The target is the TATA-box-binding protein of Tetranychus urticae.

Target sequence: MMDTLNNKPEISNVVIKYHLTRFPFKLAELSEYFPGIDYRPKRFSGAILKFETACLLIFNYGKINVVGAKSIESADSTIAAFCMKLNLPIEFHHRQIVNMVGTSNFKRKINLDKLSREKPRMFEYYPELFPAAYYRNEKKKCLLFHTGKMIITGCKTYKDIESLNNEVSLCLLLYGYL

Starting minibinder: MDIDELYLAALRALVGHPTISVTVFDDEDPGYVLQLEKDGKRPDVYPFDEDDVSKEKVLEAVDEFLEELQ

Predicted complex (target, then binder):
Amino acid sequence: MMDTLNNKPEISNVVIKYHLTRFPFKLAELSEYFPGIDYRPKRFSGAILKFETACLLIFNYGKINVVGAKSIESADSTIAAFCMKLNLPIEFHHRQIVNMVGTSNFKRKINLDKLSREKPRMFEYYPELFPAAYYRNEKKKCLLFHTGKMIITGCKTYKDIESLNNEVSLCLLLYGYL
Amino acid sequence: MDIDELYLAALRALVGHPTISVTVFDDEDPGYVLQLEKDGKRPDVYPFDEDDVSKEKVLEAVDEFLEELQ
């Protein structure tokens, strides 16, 4: 049944936090290695660096978020390149996925007005404010568009993305929307 | 601050710009981060310390992003 929907989610964004084992730099010194780095401590406590295809948020003591990577492998490659540029070992005290975003598409138009009336506690839909139905299950959330496109966020694993996608898919099937 | 309120505020402000992807996440450091990404390119990132975030500041970041596109 789910295989016939052909709506397997794809990862579109990953945020990973790394705590490097060695980071003998003050943030102000990073401009010597990265002239375009944005470090304005009165506005924000960390440094902001556009690096390769992602952005880095760099804090004291080697705490670094890689933001906007398209895959886990890309995030790990980005932090590795950063470490290499600074002649640091590629070693972490800690590595944690902070957020993962997926997208899927049911490839069917969905009557969001009807859905929000039938499932008012599940789907929040105010089309005058935004043209998607909003569903939250704990920290995981999705936006469902009338075109059948869905954005899934607040996840930390692909399995979580699949689980939320399957939950919404089952609901739509049972109530005759698919 | 409710992270979902920040996310929805940014989404509403960008309703006329369907090619811009919005992500908001929180973490102990930096507190809150707004990511804005046009056409799958490297995102612009707008971080906020935990005690220095508001819907108004998120909307200012959205306006800054849109000005940079023109």

Every structure and every effect on binding described here is a computed prediction, not a measurement.

The first trial is L11→Q, in the binder's first helix, and predicted binding is stronger. Leucine and glutamine both rest against target F130 and L143, so the local contacts don't explain the gain. Elsewhere, the backbone of binder V24 picks up a hydrogen bond to target N99, binder D27 forms one to target N65, and binder V45 reaches target I48. The benefit may come from how the whole binder settles. Q11 is carried forward.

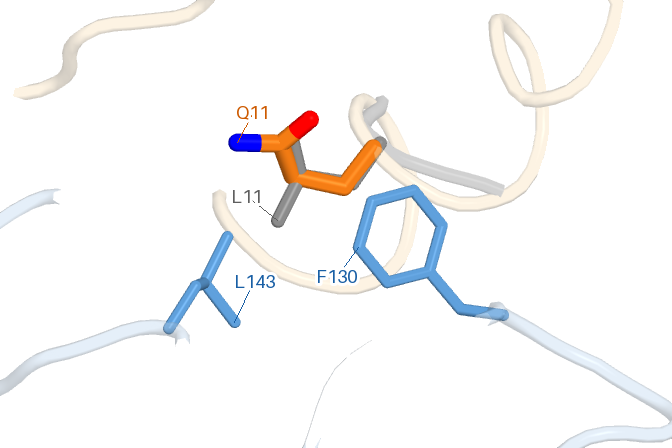
L11→Q beside target F130 and L143, with the old side chain in gray, the new one in orange and target residues in blue. Only one of the repeated predictions is pictured each time, with dashes for its possible hydrogen bonds; the text follows the consensus of the predictions, so the two can differ.

T23→I, in the first strand, is predicted to be deleterious. Threonine only grazes the target, whereas isoleucine presses against target N13 and V101. Meanwhile binder L8, Q11 and V15 lose touch with target Y134, L143 and F130, respectively. The larger side chain may make its own contacts at the expense of the first helix, and T23 stays.

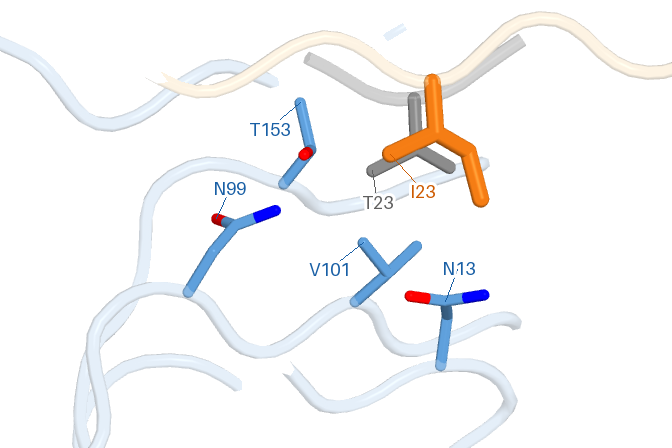
T23→I with target N13, N99, V101 and T153.

With D4→E, in the first helix, predicted binding is weaker. Aspartate forms salt bridges with target R136 and K141. Glutamate keeps the bridge to R136 and touches target Y134, but gives up K141, while binder Y7 and L8 lose their own contact with Y134. Since the charge is unchanged, the extra methylene is the likely problem. The substitution is dropped.

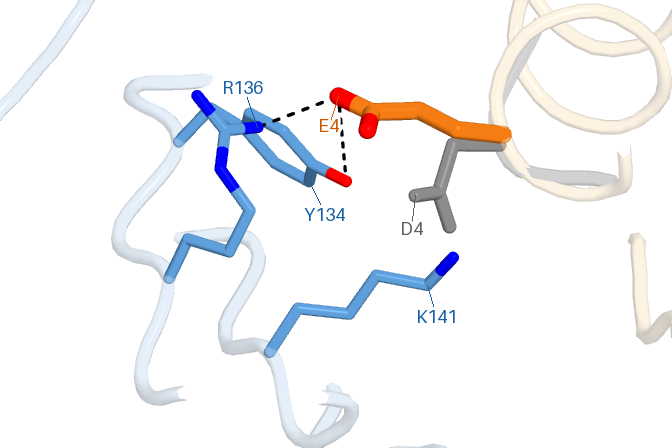
D4→E with target Y134, R136 and K141.

The next trial combines a loop substitution with one in the second strand, D29→H/E37→A, and predicted binding weakens. Binder D29 lies against target F59 and pairs with target K63, while binder E37 pairs with target K70. Histidine merely brushes the surface, and alanine makes no lasting contact. Removing acidic partners from these lysines is a plausible cause, though the cost can't be divided between the substitutions. Neither is kept.

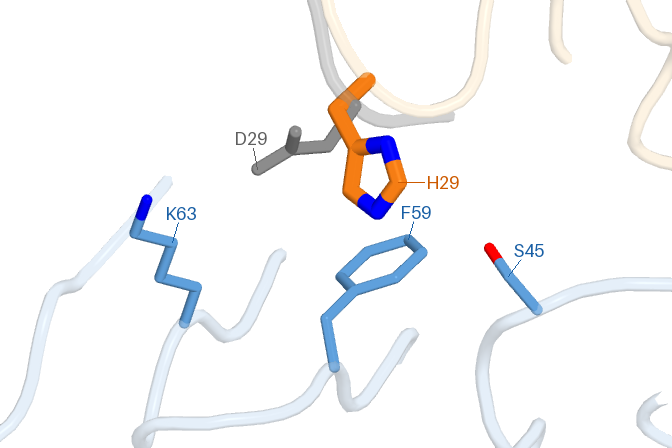
D29→H with target S45, F59 and K63.

R42→Q/E67→K, in a loop and the second helix respectively, is predicted to be beneficial. Like the arginine, glutamine lies along target K50, T53 and A54 and hydrogen-bonds to the backbone of target E52. It adds a bond to the backbone of A54, and neighboring binder P43 settles onto target A54 and C55. A shorter, neutral side chain may fit better here, particularly beside a lysine. Binder position 67 has no persistent target contact with either residue, but its charge reversal isn't tested separately, so the credit belongs to the pair. Both join the best design so far.

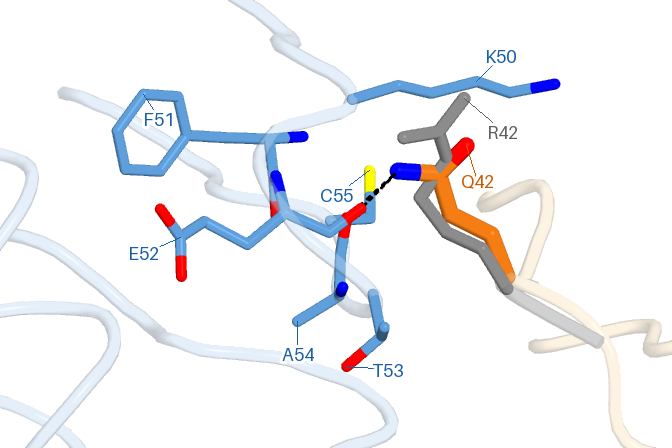
R42→Q with the target stretch from K50 to C55.

Predicted binding is weaker with F25→W, in the first strand. Phenylalanine sits on a largely nonpolar patch made of target V15, V67, V98 and N99. Tryptophan covers the same patch and extends to target L57 and N65, but hydrogen bonds disappear between binder V24 and target N99, binder D27 and target N65, and binder G40 and target K70. The bigger ring probably displaces polar contacts worth more than the surface it adds. F25 is retained.

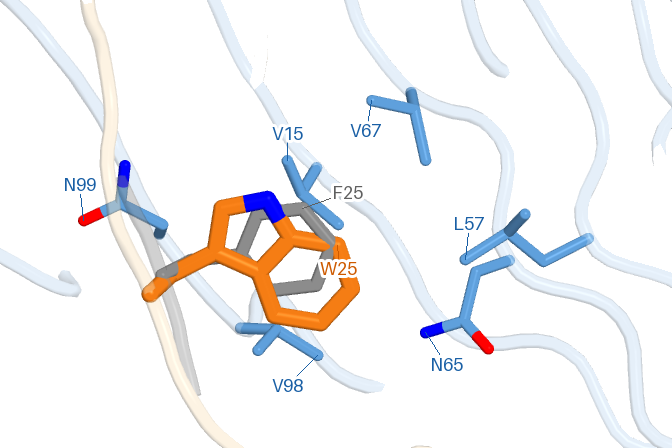
F25→W with target V15, L57, N65, V67, V98 and N99.

P43→A, in the loop before the third strand, makes predicted binding much weaker. Proline fits against target A54, C55 and G68, while alanine hardly reaches C55. The change also extends to the first helix, where binder Y7 and L8 come away from target Y134. Proline restricts the backbone as well as supplying a nonpolar ring, so it may hold this loop in a shape that positions the rest of the binder. It stays in the design.

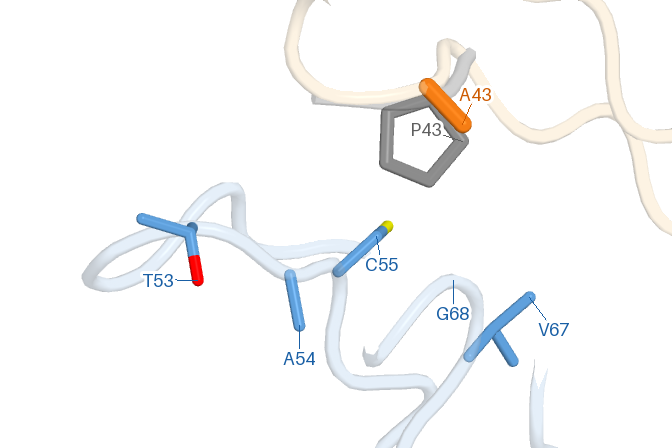
P43→A with target T53, A54, C55, V67 and G68.

P30→A, in the second strand, gives stronger predicted binding. Alanine keeps the proline's contacts with target F44 and F59. Next door, binder D29 gains a salt bridge to target K17 and lies closer against target K63. Removing the ring may let that acidic loop approach the lysines more comfortably. Compared with position 43, this shows how much the value of a proline depends on its setting. A30 becomes part of the best design so far.

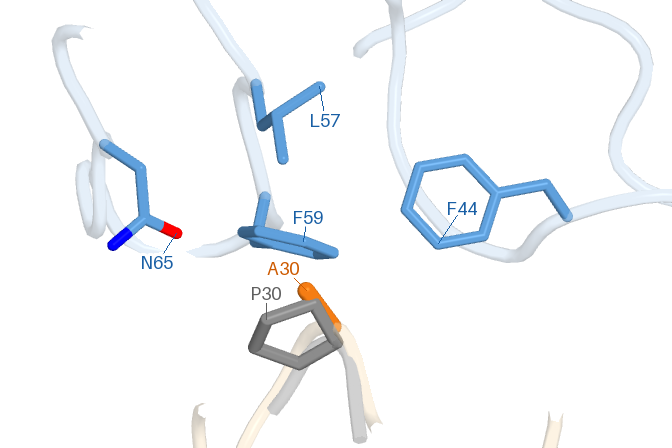
P30→A with target F44, L57, F59 and N65.

In the first helix, R12→Q is predicted to be neutral. Glutamine still leans on target L129 but loses the arginine's salt bridge to target E124. That ion pair seems to contribute little, as often happens when water competes for the charges. With no gain, the design keeps R12.

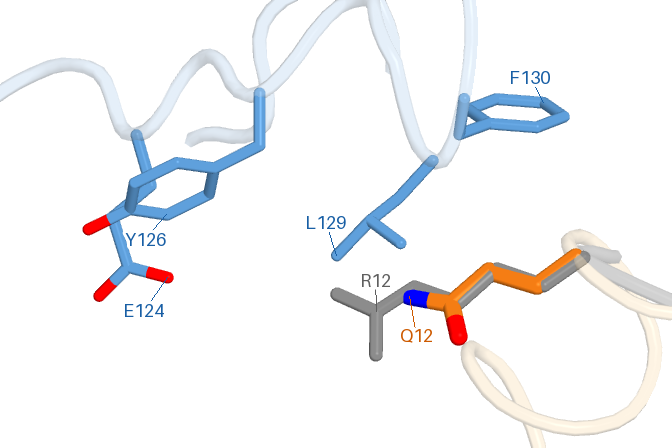
R12→Q with target E124, Y126, L129 and F130.

The loop substitution D29→E leaves predicted binding about the same. Glutamate reproduces the salt bridges to target K17 and K63 and the contact with target F59. A loop facing flexible lysines can apparently absorb the added length, unlike binder position 4 in its helix. D29 remains.

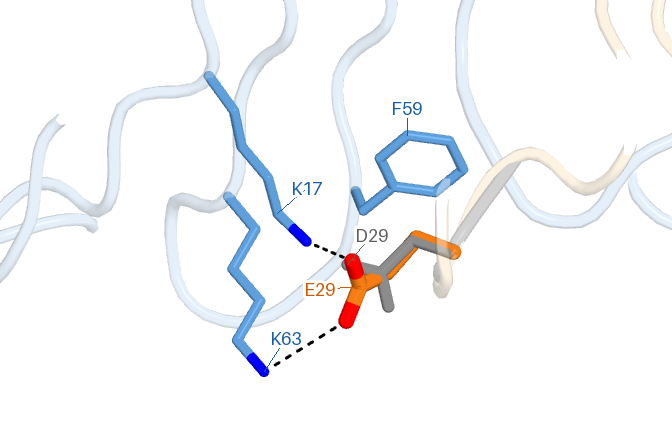
D29→E with target K17, F59 and K63.

For D44→H, in the third strand, predicted binding is essentially unchanged. Aspartate forms a salt bridge with target K50, whereas histidine hydrogen-bonds to that lysine and rests against it. Binder P47 gains contact with target I48, while binder Q42 loses contacts along target E52 to A54. These gains and losses may roughly cancel, and the histidine is not adopted.

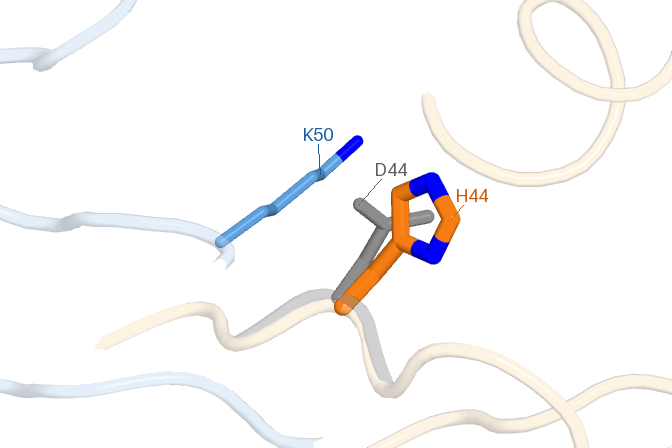
D44→H with target K50.

Back in the second strand, A30→S is predicted to be neutral. Serine exchanges the alanine's contacts with target F44 and F59 for a hydrogen bond to target N65, and binder V33 separates from target L57. A small residue here seems able to use either nonpolar or polar contacts to similar effect. The best design so far keeps alanine.

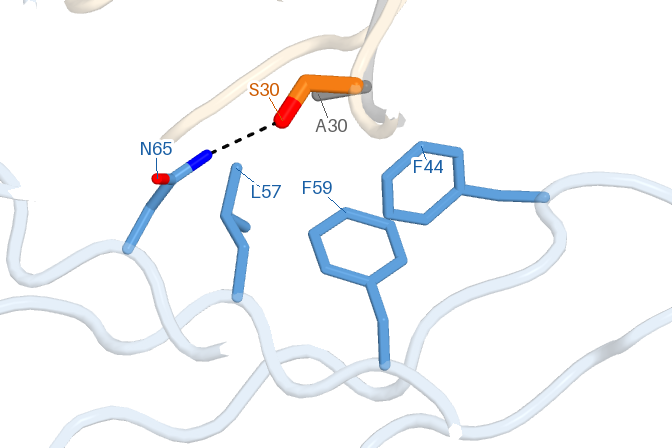
A30→S with target F44, L57, F59 and N65.

Q11→Y/G40→W puts aromatic residues in the first helix and a loop, and predicted binding is weaker. Tyrosine keeps the contacts with target F130 and L143 and adds target F145. Tryptophan lies against target S12 and K70, but the glycine's backbone hydrogen bond to K70 is gone. Binder Y7 also loses target Y134, K141 and T153. The added bulk may unseat existing contacts, although either substitution could be responsible. Both are discarded.

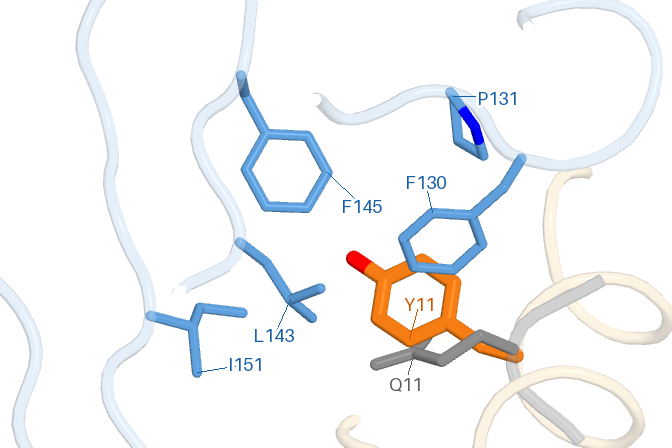
Q11→Y with target F130, P131, L143, F145 and I151.

A30→Q, in the second strand, is predicted to be deleterious. Glutamine touches target F44 and F59 just as alanine does, but binder D29 no longer nestles against target F59 and K63. Alanine and serine fare similarly here, while proline and glutamine fare worse than alanine, which suggests that a small side chain leaves the adjacent loop room to settle. A30 stays.

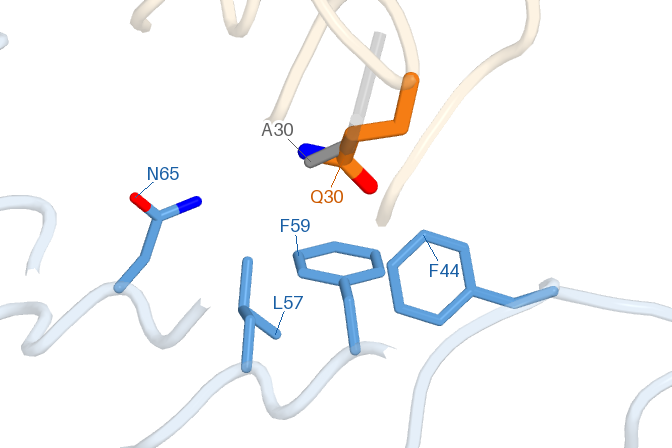
A30→Q with target F44, L57, F59 and N65.

Predicted binding hardly moves with L8→Y, in the first helix. Leucine contacts target Y134, and tyrosine additionally reaches target K141 and hydrogen-bonds to target R136. However, binder D4 stops resting against R136, and binder Y7 loses target Y134 and T153. The new ring appears to gain about as much as its neighbors give up, so L8 is kept.

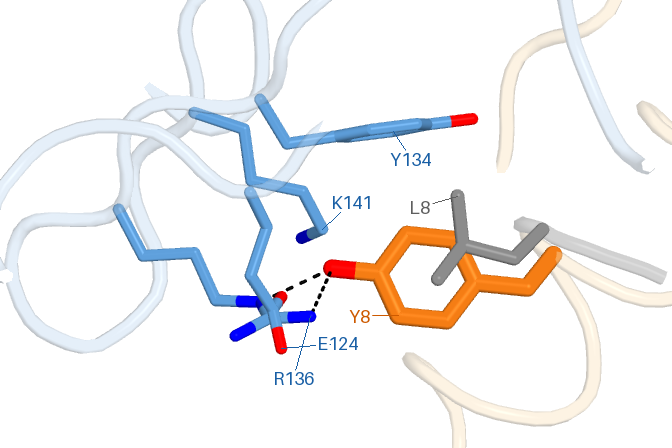
L8→Y with target E124, Y134, R136 and K141.

Y7→N/P47→V, in the first helix and third strand, weakens predicted binding. Tyrosine spans target Y134, K141, L143 and T153, whereas asparagine finds no stable contact. Valine touches target F44 as the proline does. The salt bridge from binder R12 to target E124 and the backbone bond from binder V24 to target N99 also disappear. Losing the aromatic ring is the more obvious explanation, but a backbone effect from replacing proline can't be excluded. Neither substitution is carried forward.

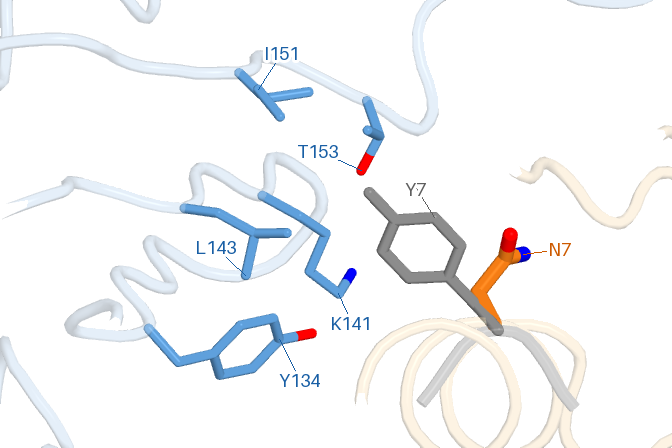
Y7→N with target Y134, K141, L143, I151 and T153.

The best design overall is L11→Q/P30→A/R42→Q/E67→K. Its predicted binding is much stronger than that of the starting design, and its interface is modelled with confidence.

Final sequence: MDIDELYLAAQRALVGHPTISVTVFDDEDAGYVLQLEKDGKQPDVYPFDEDDVSKEKVLEAVDEFLKELQ

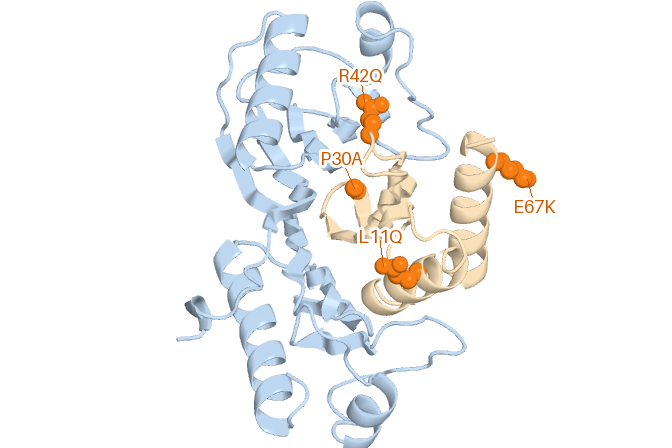
The whole final complex, with the target in pale blue, the binder in pale orange and side chains that differ from the start as orange spheres.

For this target, the predictions favor a binder that covers the nonpolar faces of the strands with closely fitted side chains. Binder F25 lies on the patch around target V15, V67 and V98, binder V33 and V45 meet target L57, and binder P43 fits against target A54, C55, V67 and G68. Replacing that proline with alanine carries the largest predicted penalty. At the first helix, the favored arrangement has an aromatic Y7 and a leucine or tyrosine at position 8 against target Y134, with glutamine preferred over leucine at position 11. Binder position 30 does best with a small residue, alanine or serine, and glutamine at 42 is favored when accompanied by K67.

Around this core, the predictions favor acidic binder residues facing the target's basic ones: D4 toward target R136 and K141, D27 toward target K17, aspartate or glutamate at 29 toward target K17 and K63, and E37 toward target K70. The salt bridges from binder positions 12 and 44 appear replaceable. The changes to avoid in the binder are lengthening D4, removing the acids at 29 and 37 together, replacing Y7 and P47 together, and adding bulk at 23, 25 or 30, or at 11 and 40 together. In these models, a larger side chain often touches more of the target while costing the binder contacts elsewhere.